# Nanobody design against a P-II family nitrogen regulator

A binder at this site has to cover greasy side chains, sit among carboxylates and meet a glycine-rich stretch that offers little but backbone, all within a small area. The site belongs to a P-II family nitrogen regulator from Eubacteriales, and the binder is a nanobody (VHH) of 112 residues. Every structure and every effect described here comes from computational prediction, not measurement.

Target sequence: MQLLVIVLNKVEKLDSLLEKLMEKGIGGATILSSTGMARELAKHIEDYPIFGSIRFLINPDRKESKTIFMVLKDEQVDLVKKVVREVVGDLSQPDTAIMFTLPVLSAEGVGF

Starting nanobody: EVQLVESGGGLVQAGGSLRLSCVASGITIRSHLLAWYRQPPGNERDWVATILRGRTDYADSVKGRFTVSRDNAKNTLYLQMNSLEPEDTATYYCWDLQSNIWGQGTLVTVSS

Structure prediction before any mutation:
């Protein structure tokens, strides 16, 4: 078992990615919204006056990304990576996506 | 524990209609990505329909005849099947992408 982590910066591709995974019956996915450091610091700007000068780093054009966690059988990993490349395009390009895997020793609450 | 329970299958003549239900427990279907699959006798499971954030998508073989919907208050996914053909004979399954849990299935038989 592996955990595939997809940090999707091309968030407009999320629905296309999910649709292809659902058509292939590849499940066990959790999707999180993620934000940059500036948004996290903004939550504390009132609590820490020293952060007042960073208020201009909070900017309406800052990107959000979606992080997808998938617990996969080893034989599924390459298939899912292929689907990601088909939907997102060339991952070597900036602001597309990154993927990496971690070993999973055990998993509960997910069907296999 | 996540469970999906299909019902509403049965014997119907060609040209007829059936409505399948999938009752979920252990999840809230509003926040989950759900699909219908079918397995014809002696064949592999085939994707039928997906509901994704209020968007719906269908396999070409059922488009225009089948409608997927959900009732969040009843935690239930539906498949309305109209203009049934003998080729629609299969066991129908609902599936949750996030938990990767399948229902037990409900048999639909379409006689000519």
């Amino acid at each position: 078992m592996q955990l595939l982590v997809i940090v999707l910066n091309k968030v407009e591709k999320l629905d296309s990615l999910l649709e292809k995974l659902m058509e292939k019956g590849i499940g066990g996915a959790t999707i999180l919204s993620s934000t940059g450091m500036a948004r996290e610091l903004a939550k504390h700007i009132e609590d820490y006056p020293i952060f007042g000068s960073i208020r201009f780093l909070i900017n309406p054009d800052r990107k959000e990304s979606k992080t997808i966690f998938m617990v996969l059988k080893d034989e599924q990993v390459d298939l899912v990576k292929k689907v990601v490349r088909e939907v997102v395009g060339d991952l070597s390009q900036p602001d597309t996506a990154i993927m990496f895997t971690l070993p999973v020793l055990s998993a509960e609450g997910v069907g296999f | 524990e996540v469970q999906l329970v299909e019902s509403g299958g049965g014997l119907v003549q060609a040209g007829g209609s059936l409505r399948l239900s999938c009752v979920a427990s252990g999840i809230t279907i509003r926040s989950h990505l759900l699909a219908w699959y079918r397995q014809p006798p002696g064949n592999e499971r085939d994707w039928v329909a997906t509901i994704l954030r209020g968007r719906t998508d269908y396999a070409d073989s059922v488009k225009g005849r089948f409608t997927v919907s959900r009732d969040n208050a009843k935690n239930t996914l539906y498949l309305q099947m109209n203009s049934l053909e003998p080729e629609d004979t299969a066991t129908y399954y609902c599936w949750d992408l996030q938990s990767n849990i399948w229902g037990q299935g409900t048999l639909v038989t379409v006689s000519s």

Numbering runs sequentially along each chain and follows no antibody scheme. On the target, a helix carries the acidic D15, E19 and E23 alongside the hydrophobic L18 and M22. A loop from G25 to G28 leads into a strand bearing A29 and I31, and the C-terminal loop adds V110 and G111. The nanobody faces the helix with CDR1, CDR2 and framework residues Y37 and W47, while CDR3 reaches from the helix to the loops and strand. Each candidate is made from, and compared with, the best design so far, called the working design.

Candidate 1. The swap L97N is in CDR3, where the leucine packs against target M22 and A29 and forms a backbone hydrogen bond with G28. It is predicted to be strongly deleterious. The nanobody no longer settles into a reliable pose, so no new contacts can be described. A likely reason is that a polar amide is poorly suited to burial against these nonpolar groups. The starting sequence remains the working design.

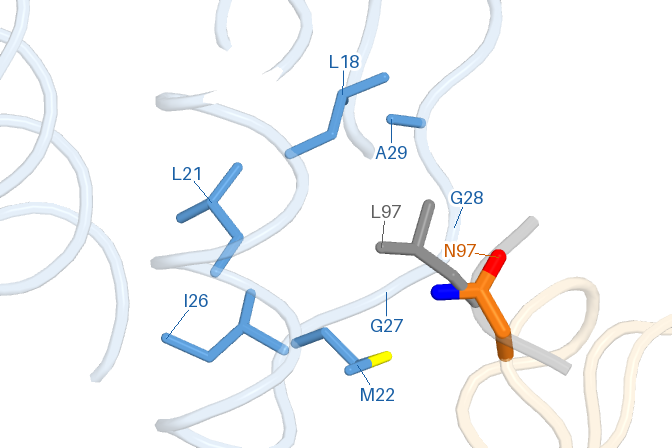
L97N near target L18, M22 and A29, with the old side chain in gray, the new one in orange and target residues in blue. Dashes in these pictures mark polar contacts in a single prediction; the text counts only contacts that most of the models share.

Candidate 2. D57K reverses a charge in CDR2, where the aspartate lies close to target E19 and E23. The swap is predicted to be beneficial. K57 forms a salt bridge with E23, so the gain probably comes from replacing repulsion between carboxylates with attraction. K57 enters the working design.

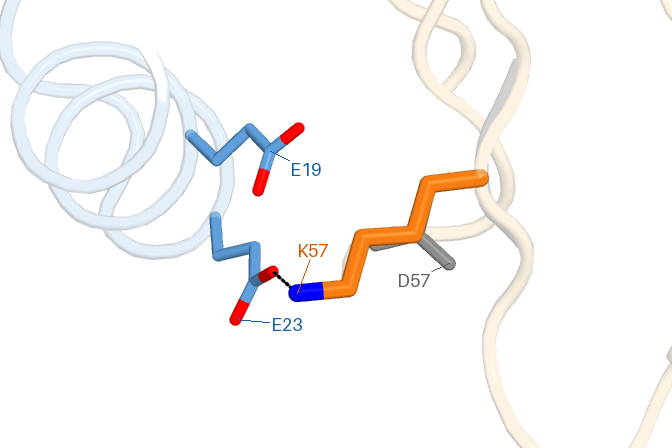
D57K beside target E19 and E23.

Candidate 3. In CDR1, L33Y replaces a leucine that rests on target L18 and M22. The predicted effect is beneficial. Y33 touches the same residues, while nearby the binder's L97 gains contact with target L18 and its L52 loses contact with target E19. The larger, flatter ring may cover the hydrophobic patch more fully. Y33 is carried forward.

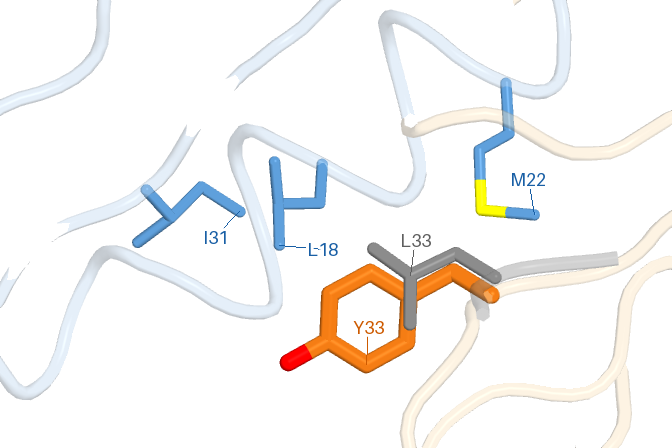
L33Y with target L18, M22 and I31.

Candidate 4. T50I changes a CDR2 threonine that packs against target M22. This is predicted to be beneficial. I50 keeps that contact and extends to E23, and the binder's K57 now bridges to target E19 as well. Packing also shifts: binder L97 touches target A29 in place of L18, and binder Y37 no longer packs against target G25. Isoleucine keeps threonine's branched shape but is larger and wholly nonpolar, which plausibly suits the methionine and the aliphatic stem of the glutamate. The working design takes I50.

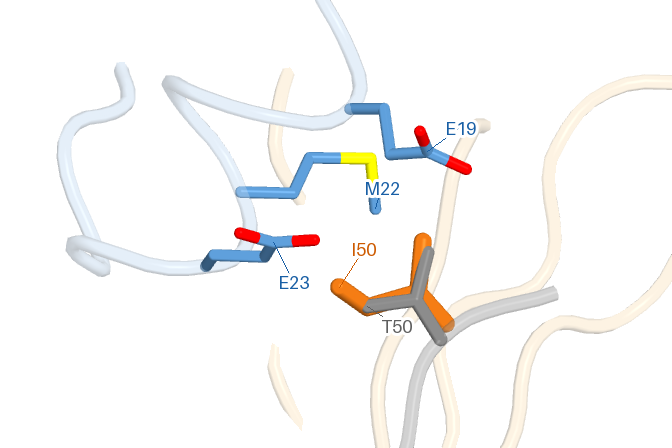
T50I with target E19, M22 and E23.

Candidate 5. L52P alters the CDR2 leucine that lies against target D15 and L18. The prediction is deleterious. P52 makes no lasting contact with the target. The salt bridges from binder R53 to target D15 and from binder R55 to target E19 disappear, as does the packing of binder L97 on target A29. Proline has less reach and restricts the backbone, so it may both vacate the leucine's space and misplace the neighbouring arginines. L52 stays.

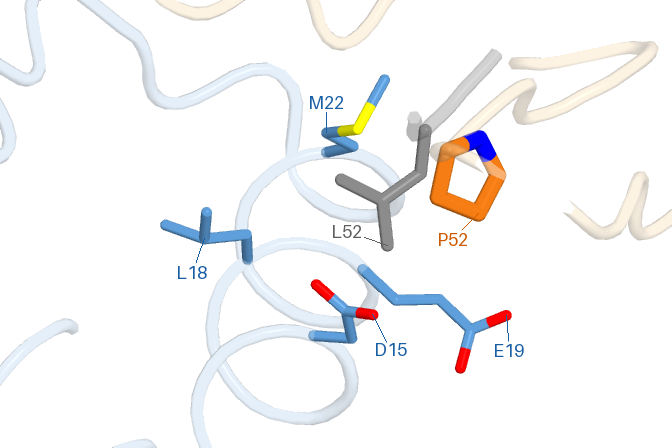
L52P with target D15, L18, E19 and M22.

Candidate 6. W95V is in CDR3, where the tryptophan spreads across target M22, G25, I26 and G27. The swap is predicted to be strongly deleterious, and no dependable pose emerges. Glycines leave the backbone exposed for a broad ring to lie on, and valine is probably too small to span the helix end and the loop. The working design keeps W95.

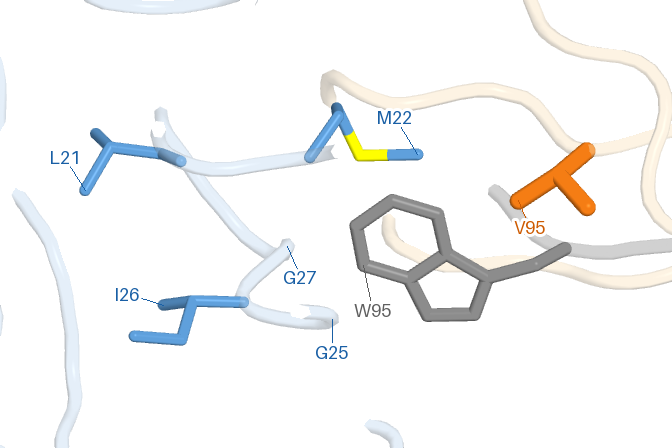
W95V with target M22, G25, I26 and G27.

Candidate 7. L97F and Q98N are made together in CDR3. L97 packs against target M22 and A29 and bonds to G28 through its backbone, while Q98 makes a backbone hydrogen bond with target A29. The pair is predicted to be beneficial. Both backbone bonds persist, and F97 adds packing against target L18, I26 and G27. Fuller occupation of the space between helix and strand is a plausible cause, but neither swap is tested alone, so the credit cannot be divided. Both join the working design.

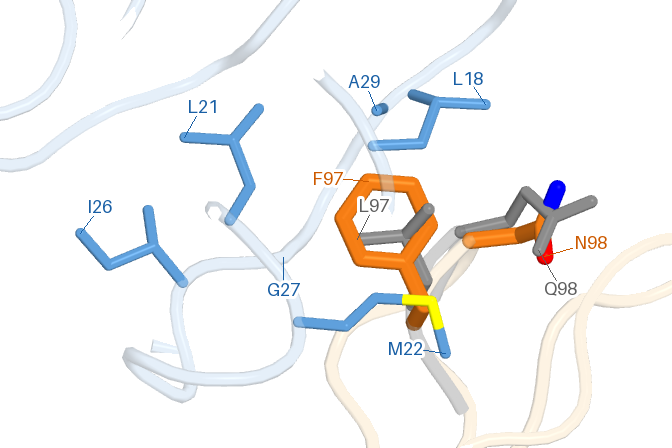
L97F and Q98N with target L18, M22, I26, G27 and A29.

Candidate 8. S99G removes the side chain of a CDR3 serine whose backbone hydrogen-bonds to that of target G111. A neutral effect is predicted. G99 makes the same bond, which suggests that the serine hydroxyl adds little. S99 is retained.

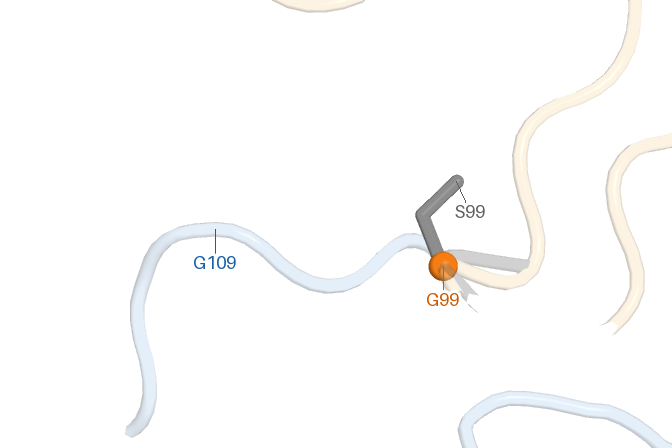
S99G near target G109.

Candidate 9. K57D and F97L restore the starting residues at two positions. K57 forms salt bridges with target E19 and E23, and F97 packs against target L18, M22, I26, G27 and A29. Together the swaps are predicted to be strongly deleterious. D57 again puts a negative charge beside the glutamates, and L97 keeps its backbone bond to G28 but does not reach L18 or I26. Repulsion and thinner packing may both contribute, in unknown shares. K57 and F97 remain.

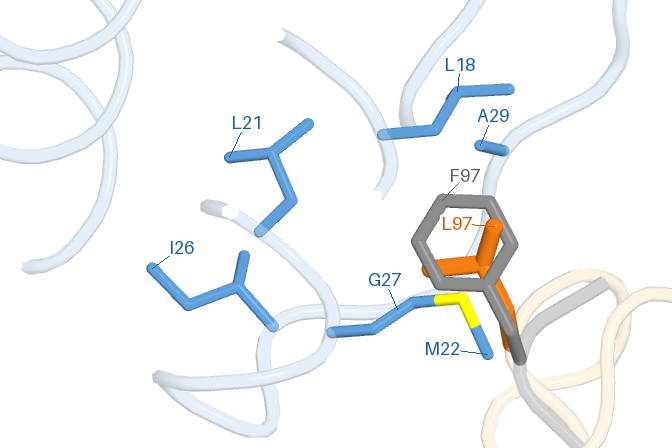
F97L with target L18, M22, I26, G27 and A29.

Candidate 10. I101V shortens a CDR3 isoleucine that only grazes target V110 and G111. It is predicted to be neutral. V101 just brushes G111, and there is probably little packing to lose at this edge of the interface. The working design keeps I101.

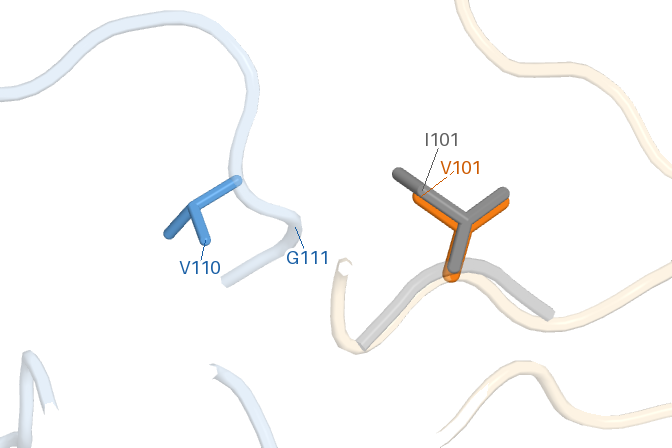
I101V beside target V110 and G111.

Candidate 11. Y33F removes the hydroxyl from the CDR1 tyrosine, which in the working design touches target L18, M22 and I31. The prediction is neutral. F33 still covers L18 and M22, though it loses I31. The ring therefore seems to provide the advantage over leucine, with the hydroxyl dispensable. Y33 stays.

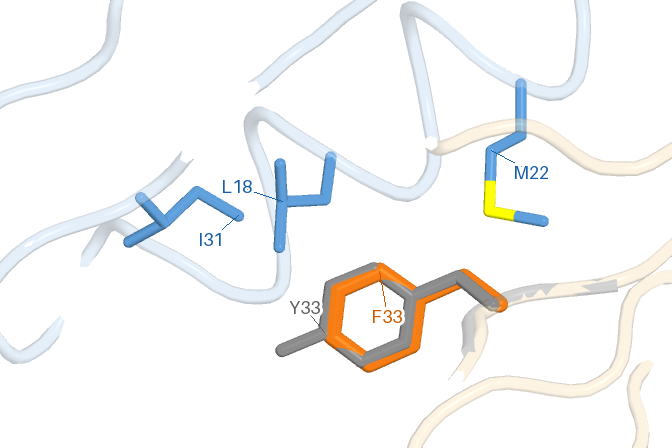
Y33F with target L18, M22 and I31.

Candidate 12. L52Y puts an aromatic ring in place of the CDR2 leucine that contacts target D15 and L18. This swap is predicted to be deleterious. Y52 packs against D15 and E19 and hydrogen-bonds to E19, and the binder's R55 gains a salt bridge with target D15, but position 52 no longer touches L18. Proline also loses L18, so that nonpolar contact may be worth more than the added polar ones. L52 is kept.

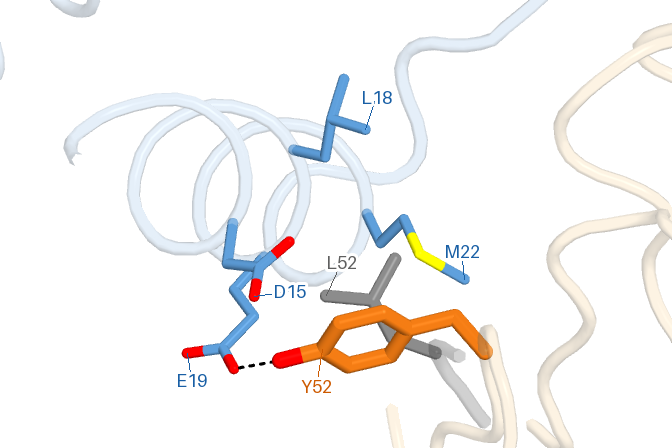
L52Y with target D15, L18, E19 and M22.

Candidate 13. I50R and L52H are combined in CDR2, where I50 packs against target M22 and E23, and L52 against target D15 and L18. The predicted outcome is strongly deleterious. R50 packs against E19 and M22 and forms a salt bridge with E19, while H52 holds no stable contact. Binder R53 loses its bridge to target D15, and binder R55 switches from target E19 to D15. The new charge may merely compete with existing partners while nonpolar packing is lost, although neither swap can be blamed alone. The working design is unchanged.

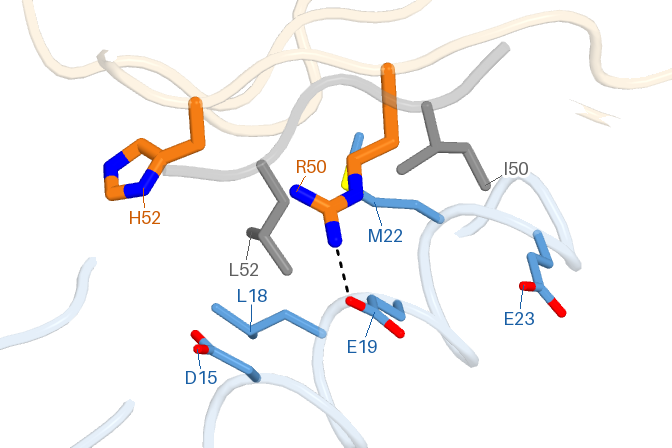
I50R and L52H with target D15, L18, E19, M22 and E23.

Candidate 14. N98H changes the CDR3 asparagine that pairs, backbone to backbone, with target A29. It is predicted to be neutral. H98 keeps that bond and adds another to the A29 backbone, and binder L52 picks up packing against target E19. The contacts do not explain why these additions bring no gain. N98 stays.

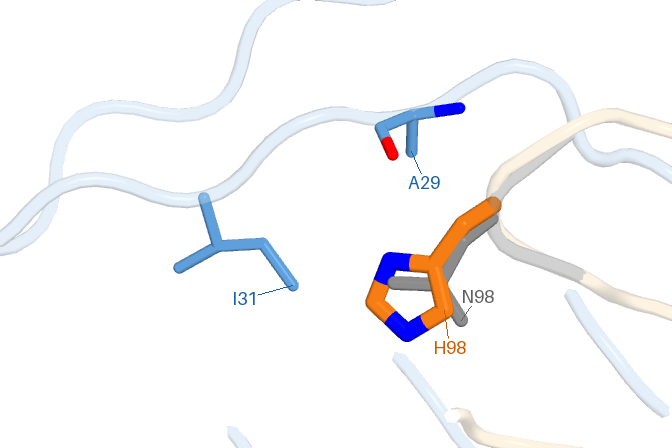
N98H beside target A29 and I31.

Candidate 15. I101Y enlarges the CDR3 residue that lightly touches target V110 and G111. The effect is predicted to be neutral. Y101 packs against both, but contact with this terminal loop, which may be mobile, apparently adds little. With valine also neutral, the position looks permissive. I101 is retained.

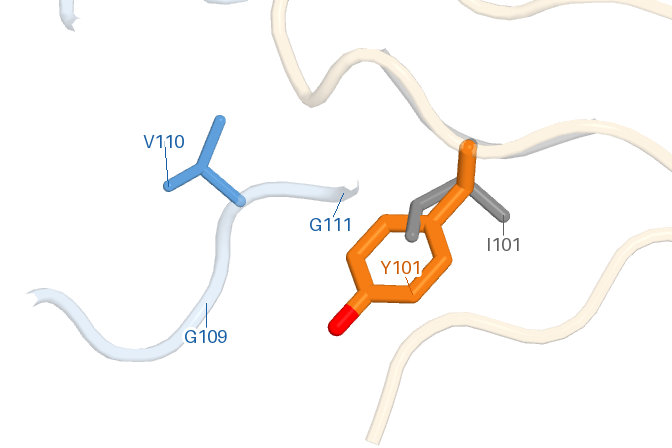
I101Y with target G109, V110 and G111.

Candidate 16. Y33F and N98H are combined, replacing the tyrosine on target L18, M22 and I31 and the asparagine whose backbone bonds to target A29. As a pair they are predicted to be neutral. F33 covers L18 and M22 without I31, and H98 makes only the backbone-to-backbone bond. As with the single swaps, the main contacts survive, which probably accounts for the result. Neither is adopted.

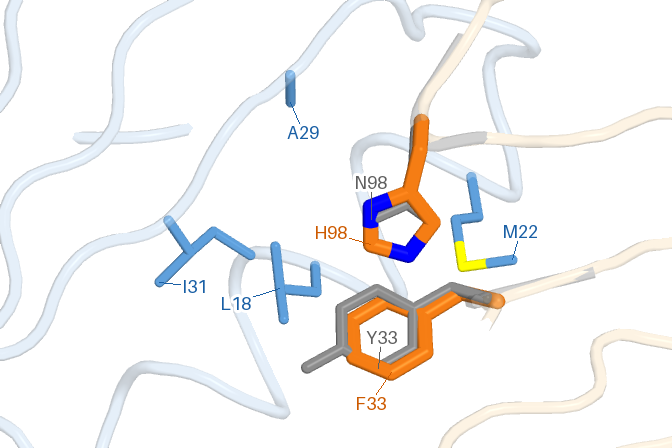
Y33F and N98H with target L18, M22, A29 and I31.

The best design overall is candidate 7, which carries L33Y, T50I, D57K, L97F and Q98N. Together these swaps are predicted to be strongly beneficial relative to the start, and the interface is modelled with confidence.

Final nanobody: EVQLVESGGGLVQAGGSLRLSCVASGITIRSHYLAWYRQPPGNERDWVAIILRGRTKYADSVKGRFTVSRDNAKNTLYLQMNSLEPEDTATYYCWDFNSNIWGQGTLVTVSS

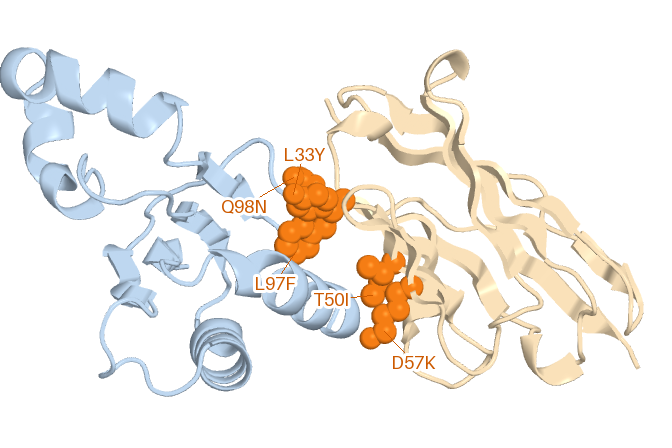
The whole final complex, with the target in pale blue, the binder in pale orange and side chains that differ from the start as orange spheres.

The predictions favor a binder that encloses target L18 and M22 in nonpolar side chains and covers the adjoining glycine-rich loop with rings. On the nanobody, that means tryptophan at 95, a large hydrophobe such as phenylalanine at 97, tyrosine or phenylalanine at 33, isoleucine at 50 and leucine at 52. Around this core they favor positive charge toward the acidic helix, especially lysine at 57 facing target E19 and E23. Binder R53 and R55 also form salt bridges, and Y37, W47 and N100 make further contacts, but none of these is varied. Positions 98 and 99 bond to the target through their backbone and, like the peripheral 101, tolerate the alternatives tried.

The predictions disfavor an acid at 57, a polar residue such as asparagine at 97, a small side chain at 95, and replacements at 52 that give up target L18. An extra hydrogen bond or salt bridge is not expected to make up for lost packing on the hydrophobic patch.